# Reading a nanobody interface, one round at a time

The surface this nanobody covers is mostly helical, with two stretches of loop, and mixes charged side chains with leucines and aromatic rings. It belongs to a winged helix-turn-helix domain-containing protein from Natroniella.

Target sequence: MKLNYKIWLENEQGERVMGKGLLALLSFIDQTGSINKAAKELEMSYRAAWGKLNKAEEELGYDLIERRSGGRGGGGSRLTEKGNNLLDKFNKFSKKVDQELNIMFLDFFDR

Starting nanobody: EVQLVESGGGVVQPGGSLRLSCVASRIVHSMDYMAWYRQTPGNQRDWLATIRRSGSTSYADSVKGRFTVSRDNAKNTVYLQMNSLRPEDTALYYCRDVVYDYWGQGTLVTVSS

Modelled complex:
Amino acid sequence: MKLNYKIWLENEQGERVMGKGLLALLSFIDQTGSINKAAKELEMSYRAAWGKLNKAEEELGYDLIERRSGGRGGGGSRLTEKGNNLLDKFNKFSKKVDQELNIMFLDFFDR
Amino acid sequence: EVQLVESGGGVVQPGGSLRLSCVASRIVHSMDYMAWYRQTPGNQRDWLATIRRSGSTSYADSVKGRFTVSRDNAKNTVYLQMNSLRPEDTALYYCRDVVYDYWGQGTLVTVSS
Repeated sequence: MKLNYKIWLENEQGERVMGKGLLALLSFIDQTGSINKAAKELEMSYRAAWGKLNKAEEELGYDLIERRSGGRGGGGSRLTEKGNNLLDKFNKFSKKVDQELNIMFLDFFDR
Repeated sequence: EVQLVESGGGVVQPGGSLRLSCVASRIVHSMDYMAWYRQTPGNQRDWLATIRRSGSTSYADSVKGRFTVSRDNAKNTVYLQMNSLRPEDTALYYCRDVVYDYWGQGTLVTVSS
């Protein structure tokens, strides 16, 4: 028997502001420095990737992606400092939840 | 904690094939976004392929048609089948759980005559 679960964050209106899909997108952008490459790595269109980012930024009330001029070939797209902080916090949070759920699952179901 | 362990690396001649495995060592693990990377000395890790829990895949242009990623959810394992290997495929190969940012230790692939 295996445990699977989903975690997402919502605003007070019940709208999703953060989940595994956005986290993965931010992670690939951080790794590549390019929204276009990150979208390809996730098998997602460039338009869909920007749509997800814009919606998240609207709900959060701050930018996740630096709007830099000068970068070409889809390069020059980096996470803002707040974007990096959010990614780091959610990564640490997700790891802790995973660890605690493993302990609880074994306690309740492996006896 | 979750550990990712790659295996299946080795020495192979050009044109040969290898199959890499990446096993998650914990009972509970979602593996929603798993990816393969490779690294040569002095360079950053290069993305090769992504596989989702659904089985949907994406590939880097440099390996498309030669490499195939697959998964066995019952075994908590992701595979990288590498065909038509070339000397430039020589690298340390890593698997990654993207959501949690877990990385394996890597497995070395050497392609030489």

Nothing here has been made or assayed; all structures and binding effects are computed. Numbering is sequential along each chain, without an antibody scheme. Every swap alters the nanobody, and each round is compared with the template, the best design so far.

## Round 1

Tyr33, in CDR1, rests against target Ala24 and Leu42. Does p.Tyr33His do anything to predicted binding?

Yes, it weakens it, and no reliable pose emerges. A smaller, more polar ring probably covers this nonpolar patch poorly.

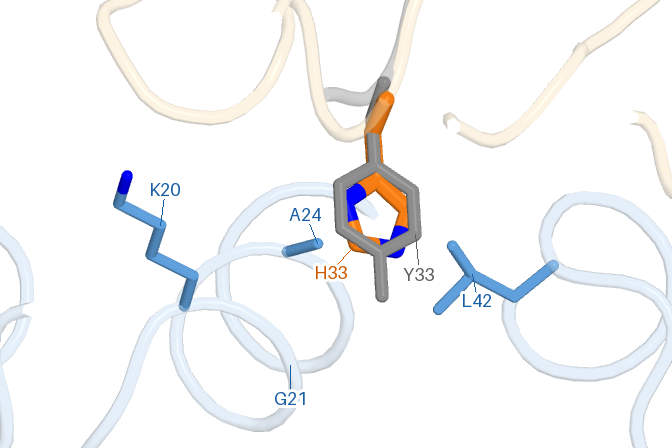
Position 33 for p.Tyr33His (old side chain gray, new orange) beside target Lys20, Gly21, Ala24 and Leu42 (blue). Each close-up shows one of several predicted models, with close polar atoms joined by dashes; a bond that most other predictions lack is treated as absent in the text.

## Round 2

Val28 grazes target Leu3 and Asp98. Ser58 hydrogen-bonds to target Lys40's backbone and contacts Glu43, while Tyr59 brushes Lys40. Is p.Val28His + p.Ser58Asp + p.Tyr59Trp predicted to bind more strongly or more weakly?

Far more weakly, with no dependable pose. Target Glu43 may repel Asp58, though no swap is isolated.

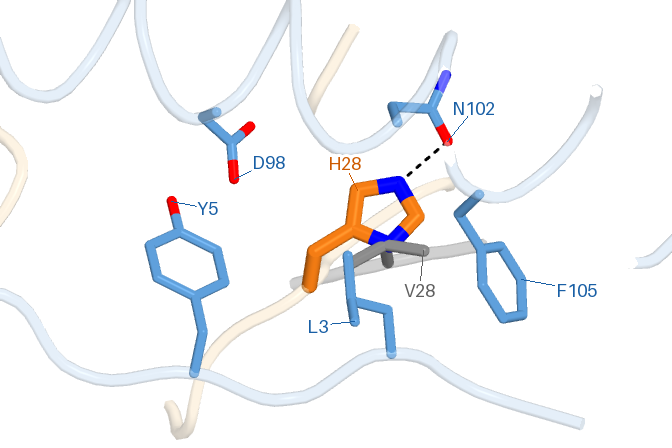
p.Val28His near target Leu3, Tyr5 and Asp98.

## Round 3

Arg52, in CDR2, hardly reaches target Leu42. Would p.Arg52Met be a step backward?

No, a predicted step forward, and it becomes the template. Met52 settles against Leu42, which likely prefers an uncharged, greasy neighbor. Binder Tyr33 gains contact with target Lys20, while binder Ser56 loses its hydrogen bond to Glu43.

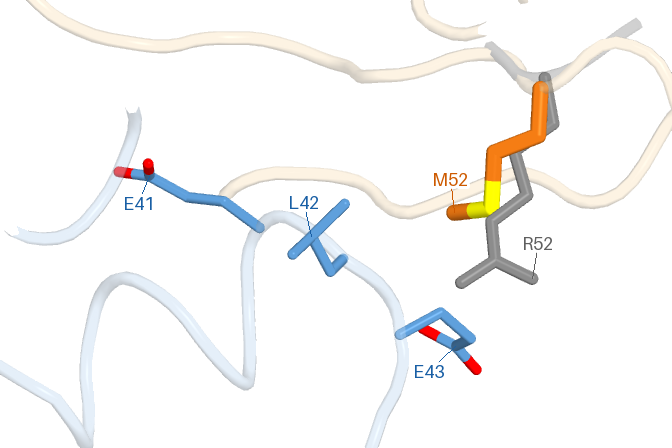
p.Arg52Met beside target Glu41, Leu42 and Glu43.

## Round 4

Thr50 hydrogen-bonds to target Glu41's backbone, Ser56 skims Glu43, and Tyr102 leans on Lys95. Does p.Thr50Glu + p.Ser56Ile + p.Tyr102Val affect predicted binding?

Yes, it weakens it greatly, leaving the pose uncertain. One suspect is Glu50, which brings negative charge toward two target glutamates.

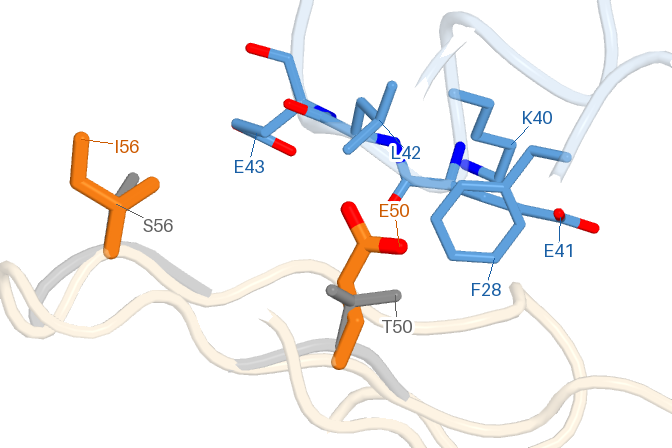
p.Thr50Glu and p.Ser56Ile, overlaid on the template's pose, near target Glu41 and Glu43.

## Round 5

Tyr33 covers target Lys20, Gly21, Ala24 and Leu42. Thr50 bonds to target Glu41, Val99 meets Lys20, and Tyr102 meets Lys95. Which word fits predicted binding for p.Tyr33Arg + p.Thr50Pro + p.Val99Tyr + p.Tyr102Phe: stronger or weaker?

Weaker, by a wide margin, with no trustworthy pose. Arg33 might clash with the target lysine's charge, and Pro50 could distort its strand.

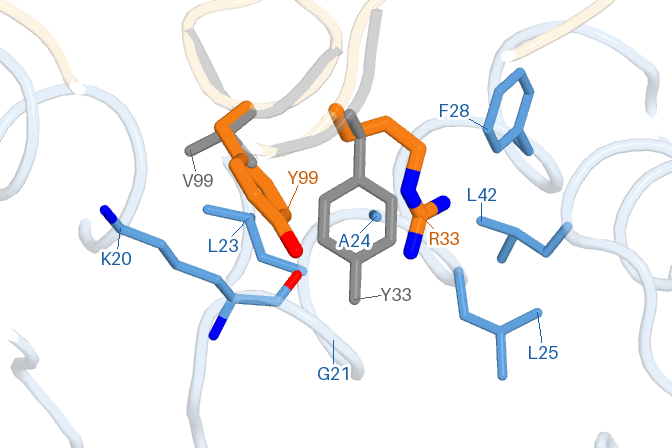
p.Tyr33Arg and p.Val99Tyr, overlaid on the template's pose, near target Lys20 and Ala24.

## Round 6

Val28 contacts target Leu3, Asp98 and Asn102, and Asp101 grazes Asn91; Tyr33 and Thr50 sit as before. Would p.Val28Pro + p.Tyr33Leu + p.Thr50Glu + p.Asp101Glu set this binder back?

Yes, predicted binding worsens sharply, and no pose is convincing. Removing the ring at 33 and charging position 50 are again plausible causes.

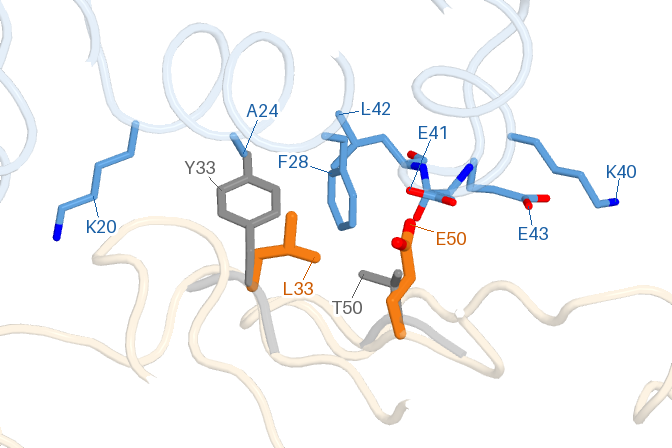
p.Tyr33Leu and p.Thr50Glu, overlaid on the template's pose, near target Ala24 and Glu41.

## Round 7

Arg26 brushes target Asn102 and Leu106. In CDR3, Val99 meets target Lys20, Tyr100 lies against Ser94 and Lys95, and Asp101 grazes Asn91. Does p.Arg26Phe + p.Val99Pro + p.Tyr100Leu + p.Asp101Gln change predicted binding?

Yes, it strengthens it, and all four enter the template. Phe26 rests on target Asn102, Pro99 spreads across Lys20, Leu23 and Ala24, and Gln101 makes only light contacts. The backbones of Pro99 and Leu100 both hydrogen-bond to target Asn91. Proline may brace the loop, but the credit is shared.

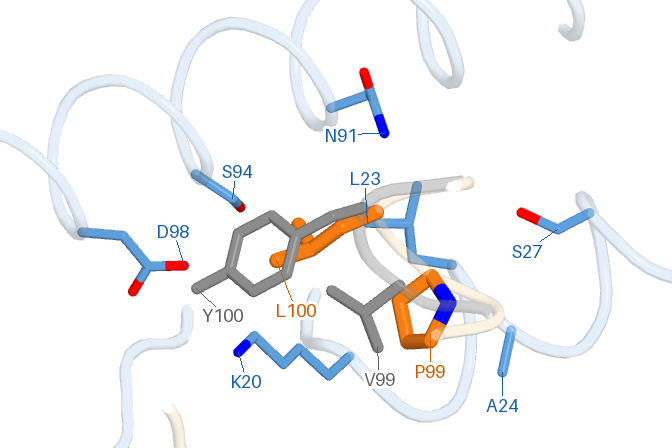
p.Tyr100Leu and p.Val99Pro among target Leu23, Ala24, Asn91 and Ser94.

## Round 8

Asp32 forms a salt bridge with target Lys20, Ala35 skims Phe28, Ser58 hydrogen-bonds to Lys40 and Glu43, and Tyr102 contacts Lys95. Is predicted binding stronger or weaker with p.Asp32Asn + p.Ala35Ile + p.Ser58Ala + p.Tyr102Ser?

Much weaker, and the binder cannot be placed reliably. Losing both a charge pair and the serine hydroxyl may contribute.

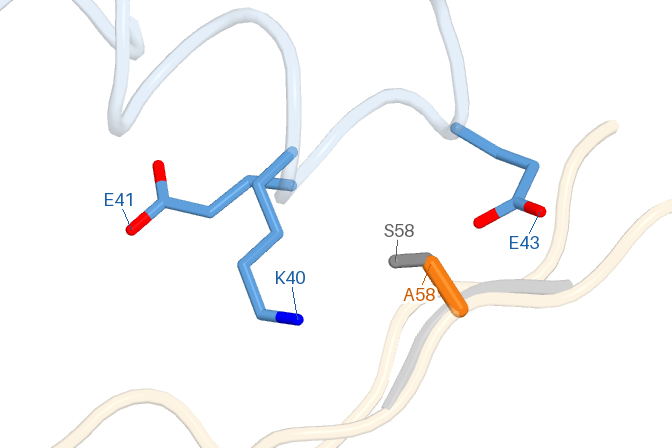
p.Ser58Ala, overlaid on the template's pose, beside target Lys40, Glu41 and Glu43.

## Round 9

Phe26 rests on target Asn102, Arg53 grazes Asn4, and Tyr102 contacts Lys95. Would p.Phe26Tyr + p.Arg53Ser + p.Tyr102Ile be a step backward?

No, the prediction improves, making this the template. Ile102 keeps the contact with target Lys95, Tyr26 only brushes Asp98, and Ser53 has no lasting partner. These contacts hardly explain the gain, though binder Val28's new backbone bond to Asp98 may help.

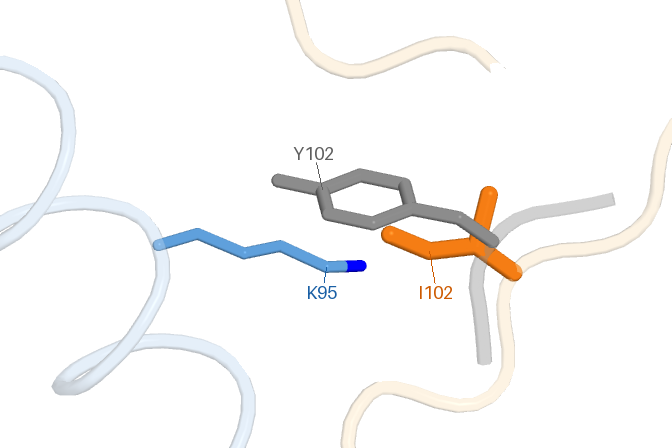
p.Tyr102Ile beside target Lys95.

## Round 10

Ile27 contacts target Asn102, Tyr59's backbone bonds to Lys40, Pro99 covers Lys20 and Ala24, and Ile102 meets Lys95. Does p.Ile27Val + p.Tyr59Val + p.Pro99Ala + p.Ile102Leu do anything to predicted binding?

Yes, it weakens it. Val27 and Ala99 merely skim the target, while Val59 and Leu102 lose steady contact. The three smaller side chains probably loosen the fit.

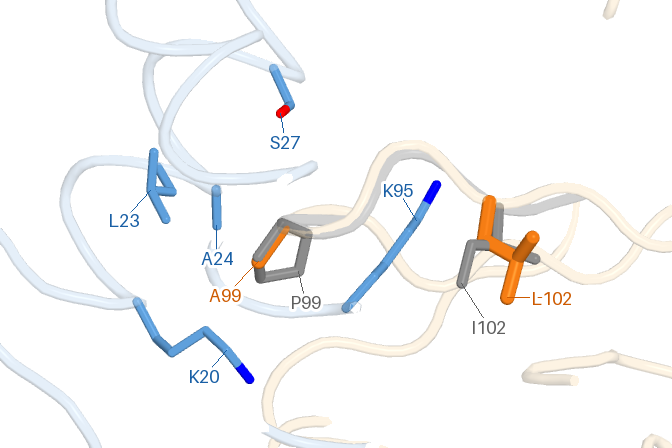
p.Pro99Ala and p.Ile102Leu with target Lys20, Ala24 and Lys95.

## Round 11

Ile27 meets target Asn102, and Tyr33 covers its usual patch. Arg96 lightly touches the target around Ser27, as Leu100 does around Ser94. Pick the word for predicted binding with p.Ile27Phe + p.Tyr33Ala + p.Arg96Ser + p.Leu100Ile: stronger or weaker?

Weaker, drastically, with no credible pose. Ala33 likely leaves the patch bare, although the other swaps could matter.

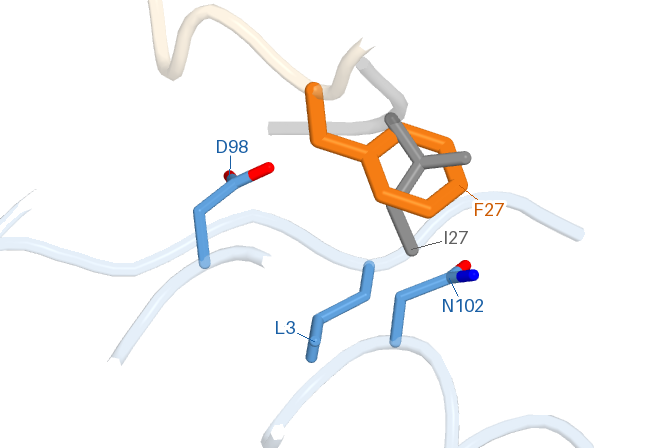
p.Ile27Phe near target Leu3, Asp98 and Asn102.

## Round 12

His29 has no stable partner, Ser30 grazes target Lys20, and Thr50 contacts Phe28 while bonding to Glu41's backbone. Would p.His29Gln + p.Ser30Arg + p.Thr50Val cost this binder ground?

No, it is predicted to gain, and becomes the template. Gln29 hydrogen-bonds to target Asn4 and Tyr5's backbone and lies against Lys6. Arg30's backbone bonds to target Lys20, and Val50 keeps only Phe28. Binder Ile27 shifts onto Asn4 and Tyr5, suggesting that CDR1 now grips the target's N-terminal stretch better.

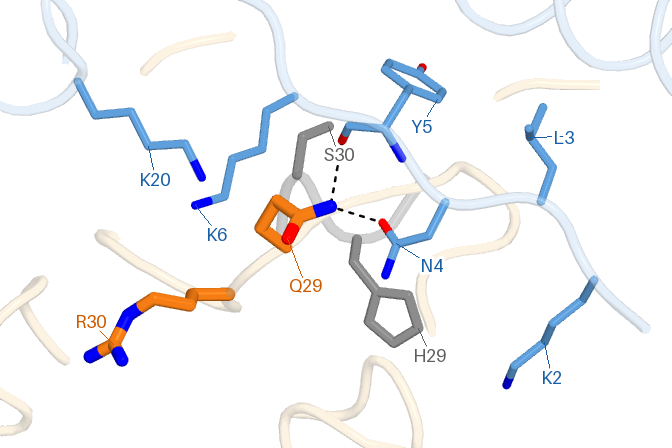
p.His29Gln and p.Ser30Arg near target Asn4, Tyr5, Lys6 and Lys20.

## Round 13

Tyr33 covers its patch, Met52 contacts target Leu42 and Glu43, Thr57 skims Glu43, and Arg96 brushes Ser27, Phe28 and Gln31. Does p.Tyr33Phe + p.Met52His + p.Thr57Asn + p.Arg96Tyr alter predicted binding?

Yes, it weakens it. The first three keep their partners, and Tyr96 even hydrogen-bonds to target Ser27 and Gln31. Binder Pro99 slips off Ala24, but the contacts offer no clear explanation.

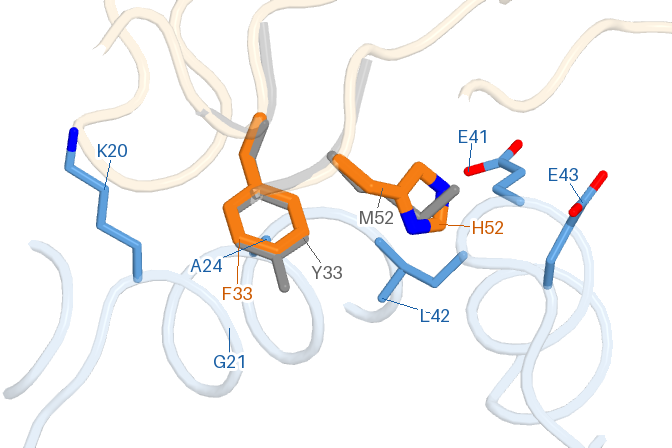
p.Tyr33Phe and p.Met52His around target Ala24, Leu42 and Glu43.

## Round 14

Gln29 engages target Asn4, Tyr5 and Lys6, Val50 contacts Phe28, and Gln101 rests on Leu87. Stronger or weaker: what is predicted for p.Gln29His + p.Val50Thr + p.Gln101Asp?

Far weaker. His29 bonds to target Lys20 instead, Thr50 regains Glu41's backbone, and Asp101 only grazes Asn91. Binder Ile27 leaves Leu3 and Asn4, so the N-terminal grip seems to outweigh the polar contacts gained.

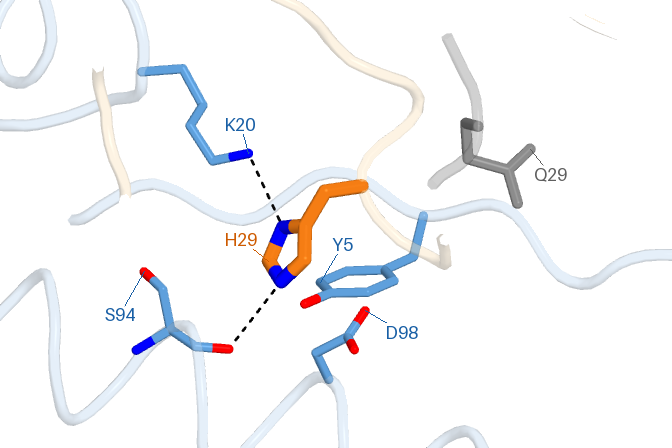
p.Gln29His near target Tyr5 and Lys20, with the template overlaid on the variant's pose.

## Round 15

Ile102 leans on target Lys95. Would p.Ile102Leu be a step backward?

No, the prediction is more like standing still, and the template stays. Leu102 just brushes Lys95, and binder Pro99 and Leu100 each lose a contact. Close packing at 102 appears dispensable, which points to the other swaps in round 10.

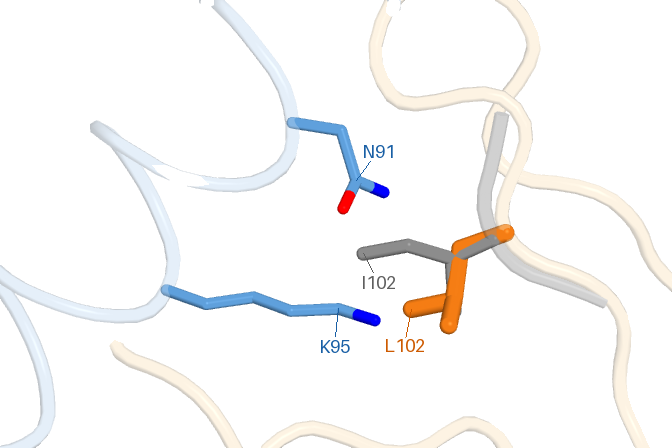
p.Ile102Leu beside target Asn91 and Lys95.

## Round 16

Arg30's backbone bonds to target Lys20, Tyr33 covers its patch, and Ser58 bonds to Glu41's backbone and contacts Glu43. Does p.Arg30Lys + p.Tyr33Phe + p.Ser58Leu affect predicted binding?

Yes, it weakens it severely, leaving no firm pose. Phe33 kept its contacts in round 13, so bulky, hydroxyl-free Leu58 is a likelier, though unproven, culprit.

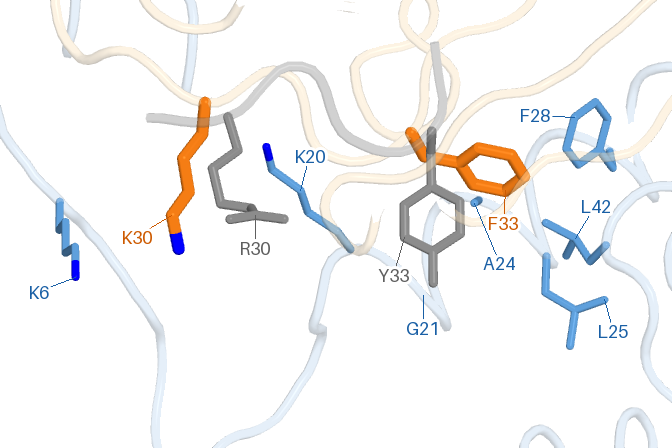
p.Tyr33Phe and p.Arg30Lys, overlaid on the template's pose, near target Lys20 and Ala24.

## Round 17

Gln29 holds target Asn4, Tyr5 and Lys6, Pro99 covers Lys20, Leu23 and Ala24, and Leu100 meets Asn91 and Ser94. Is predicted binding stronger or weaker for p.Gln29Tyr + p.Pro99Val + p.Leu100Tyr?

Much weaker. Tyr29 only grazes target Lys2, Val99 misses Ala24, and Tyr100 hydrogen-bonds to Asp98 rather than Asn91. Both CDR1 and CDR3 probably fit less well.

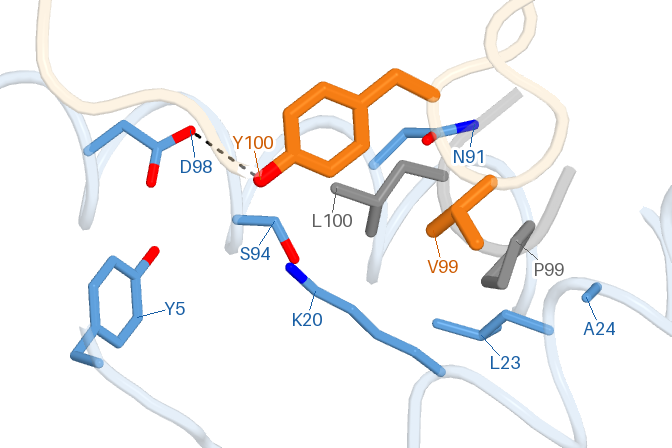
p.Pro99Val and p.Leu100Tyr among target Leu23, Ala24, Asn91 and Asp98.

## What this target wants

The best design comes from round 12 and carries the swaps of rounds 3, 7, 9 and 12. It is predicted to bind far better than the start, with a confidently modelled interface.

Final nanobody: EVQLVESGGGVVQPGGSLRLSCVASYIVQRMDYMAWYRQTPGNQRDWLAVIMSSGSTSYADSVKGRFTVSRDNAKNTVYLQMNSLRPEDTALYYCRDVPLQIWGQGTLVTVSS

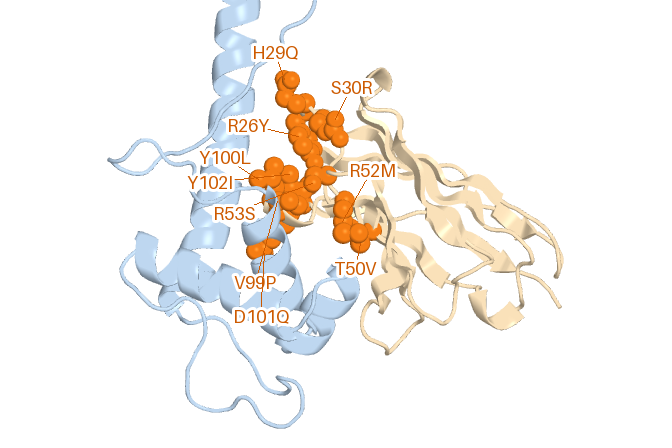
The final complex, with the target pale blue, the binder pale orange and changed side chains as orange spheres.

The predictions favor a largely nonpolar center: binder Tyr33 over target Ala24 and Leu42, Met52 on Leu42, Val50 and Val98 on Phe28, and compact Pro99 against Leu23 and Ala24. Around it, they favor Ile27 and a hydrogen-bonding Gln29 along the target's N-terminal stretch, a small hydroxyl at 58 near Glu41, Leu100 by Asn91 and Ser94, and uncharged Gln101 on Leu87. Position 102 accepts isoleucine or leucine.

They disfavor replacing Tyr33 or Ser58, putting rings at 29, and bringing acidic side chains near target Glu41 and Glu43. Only the swaps at 33, 52 and 102 were tried alone, so the other preferences are inferred from combinations.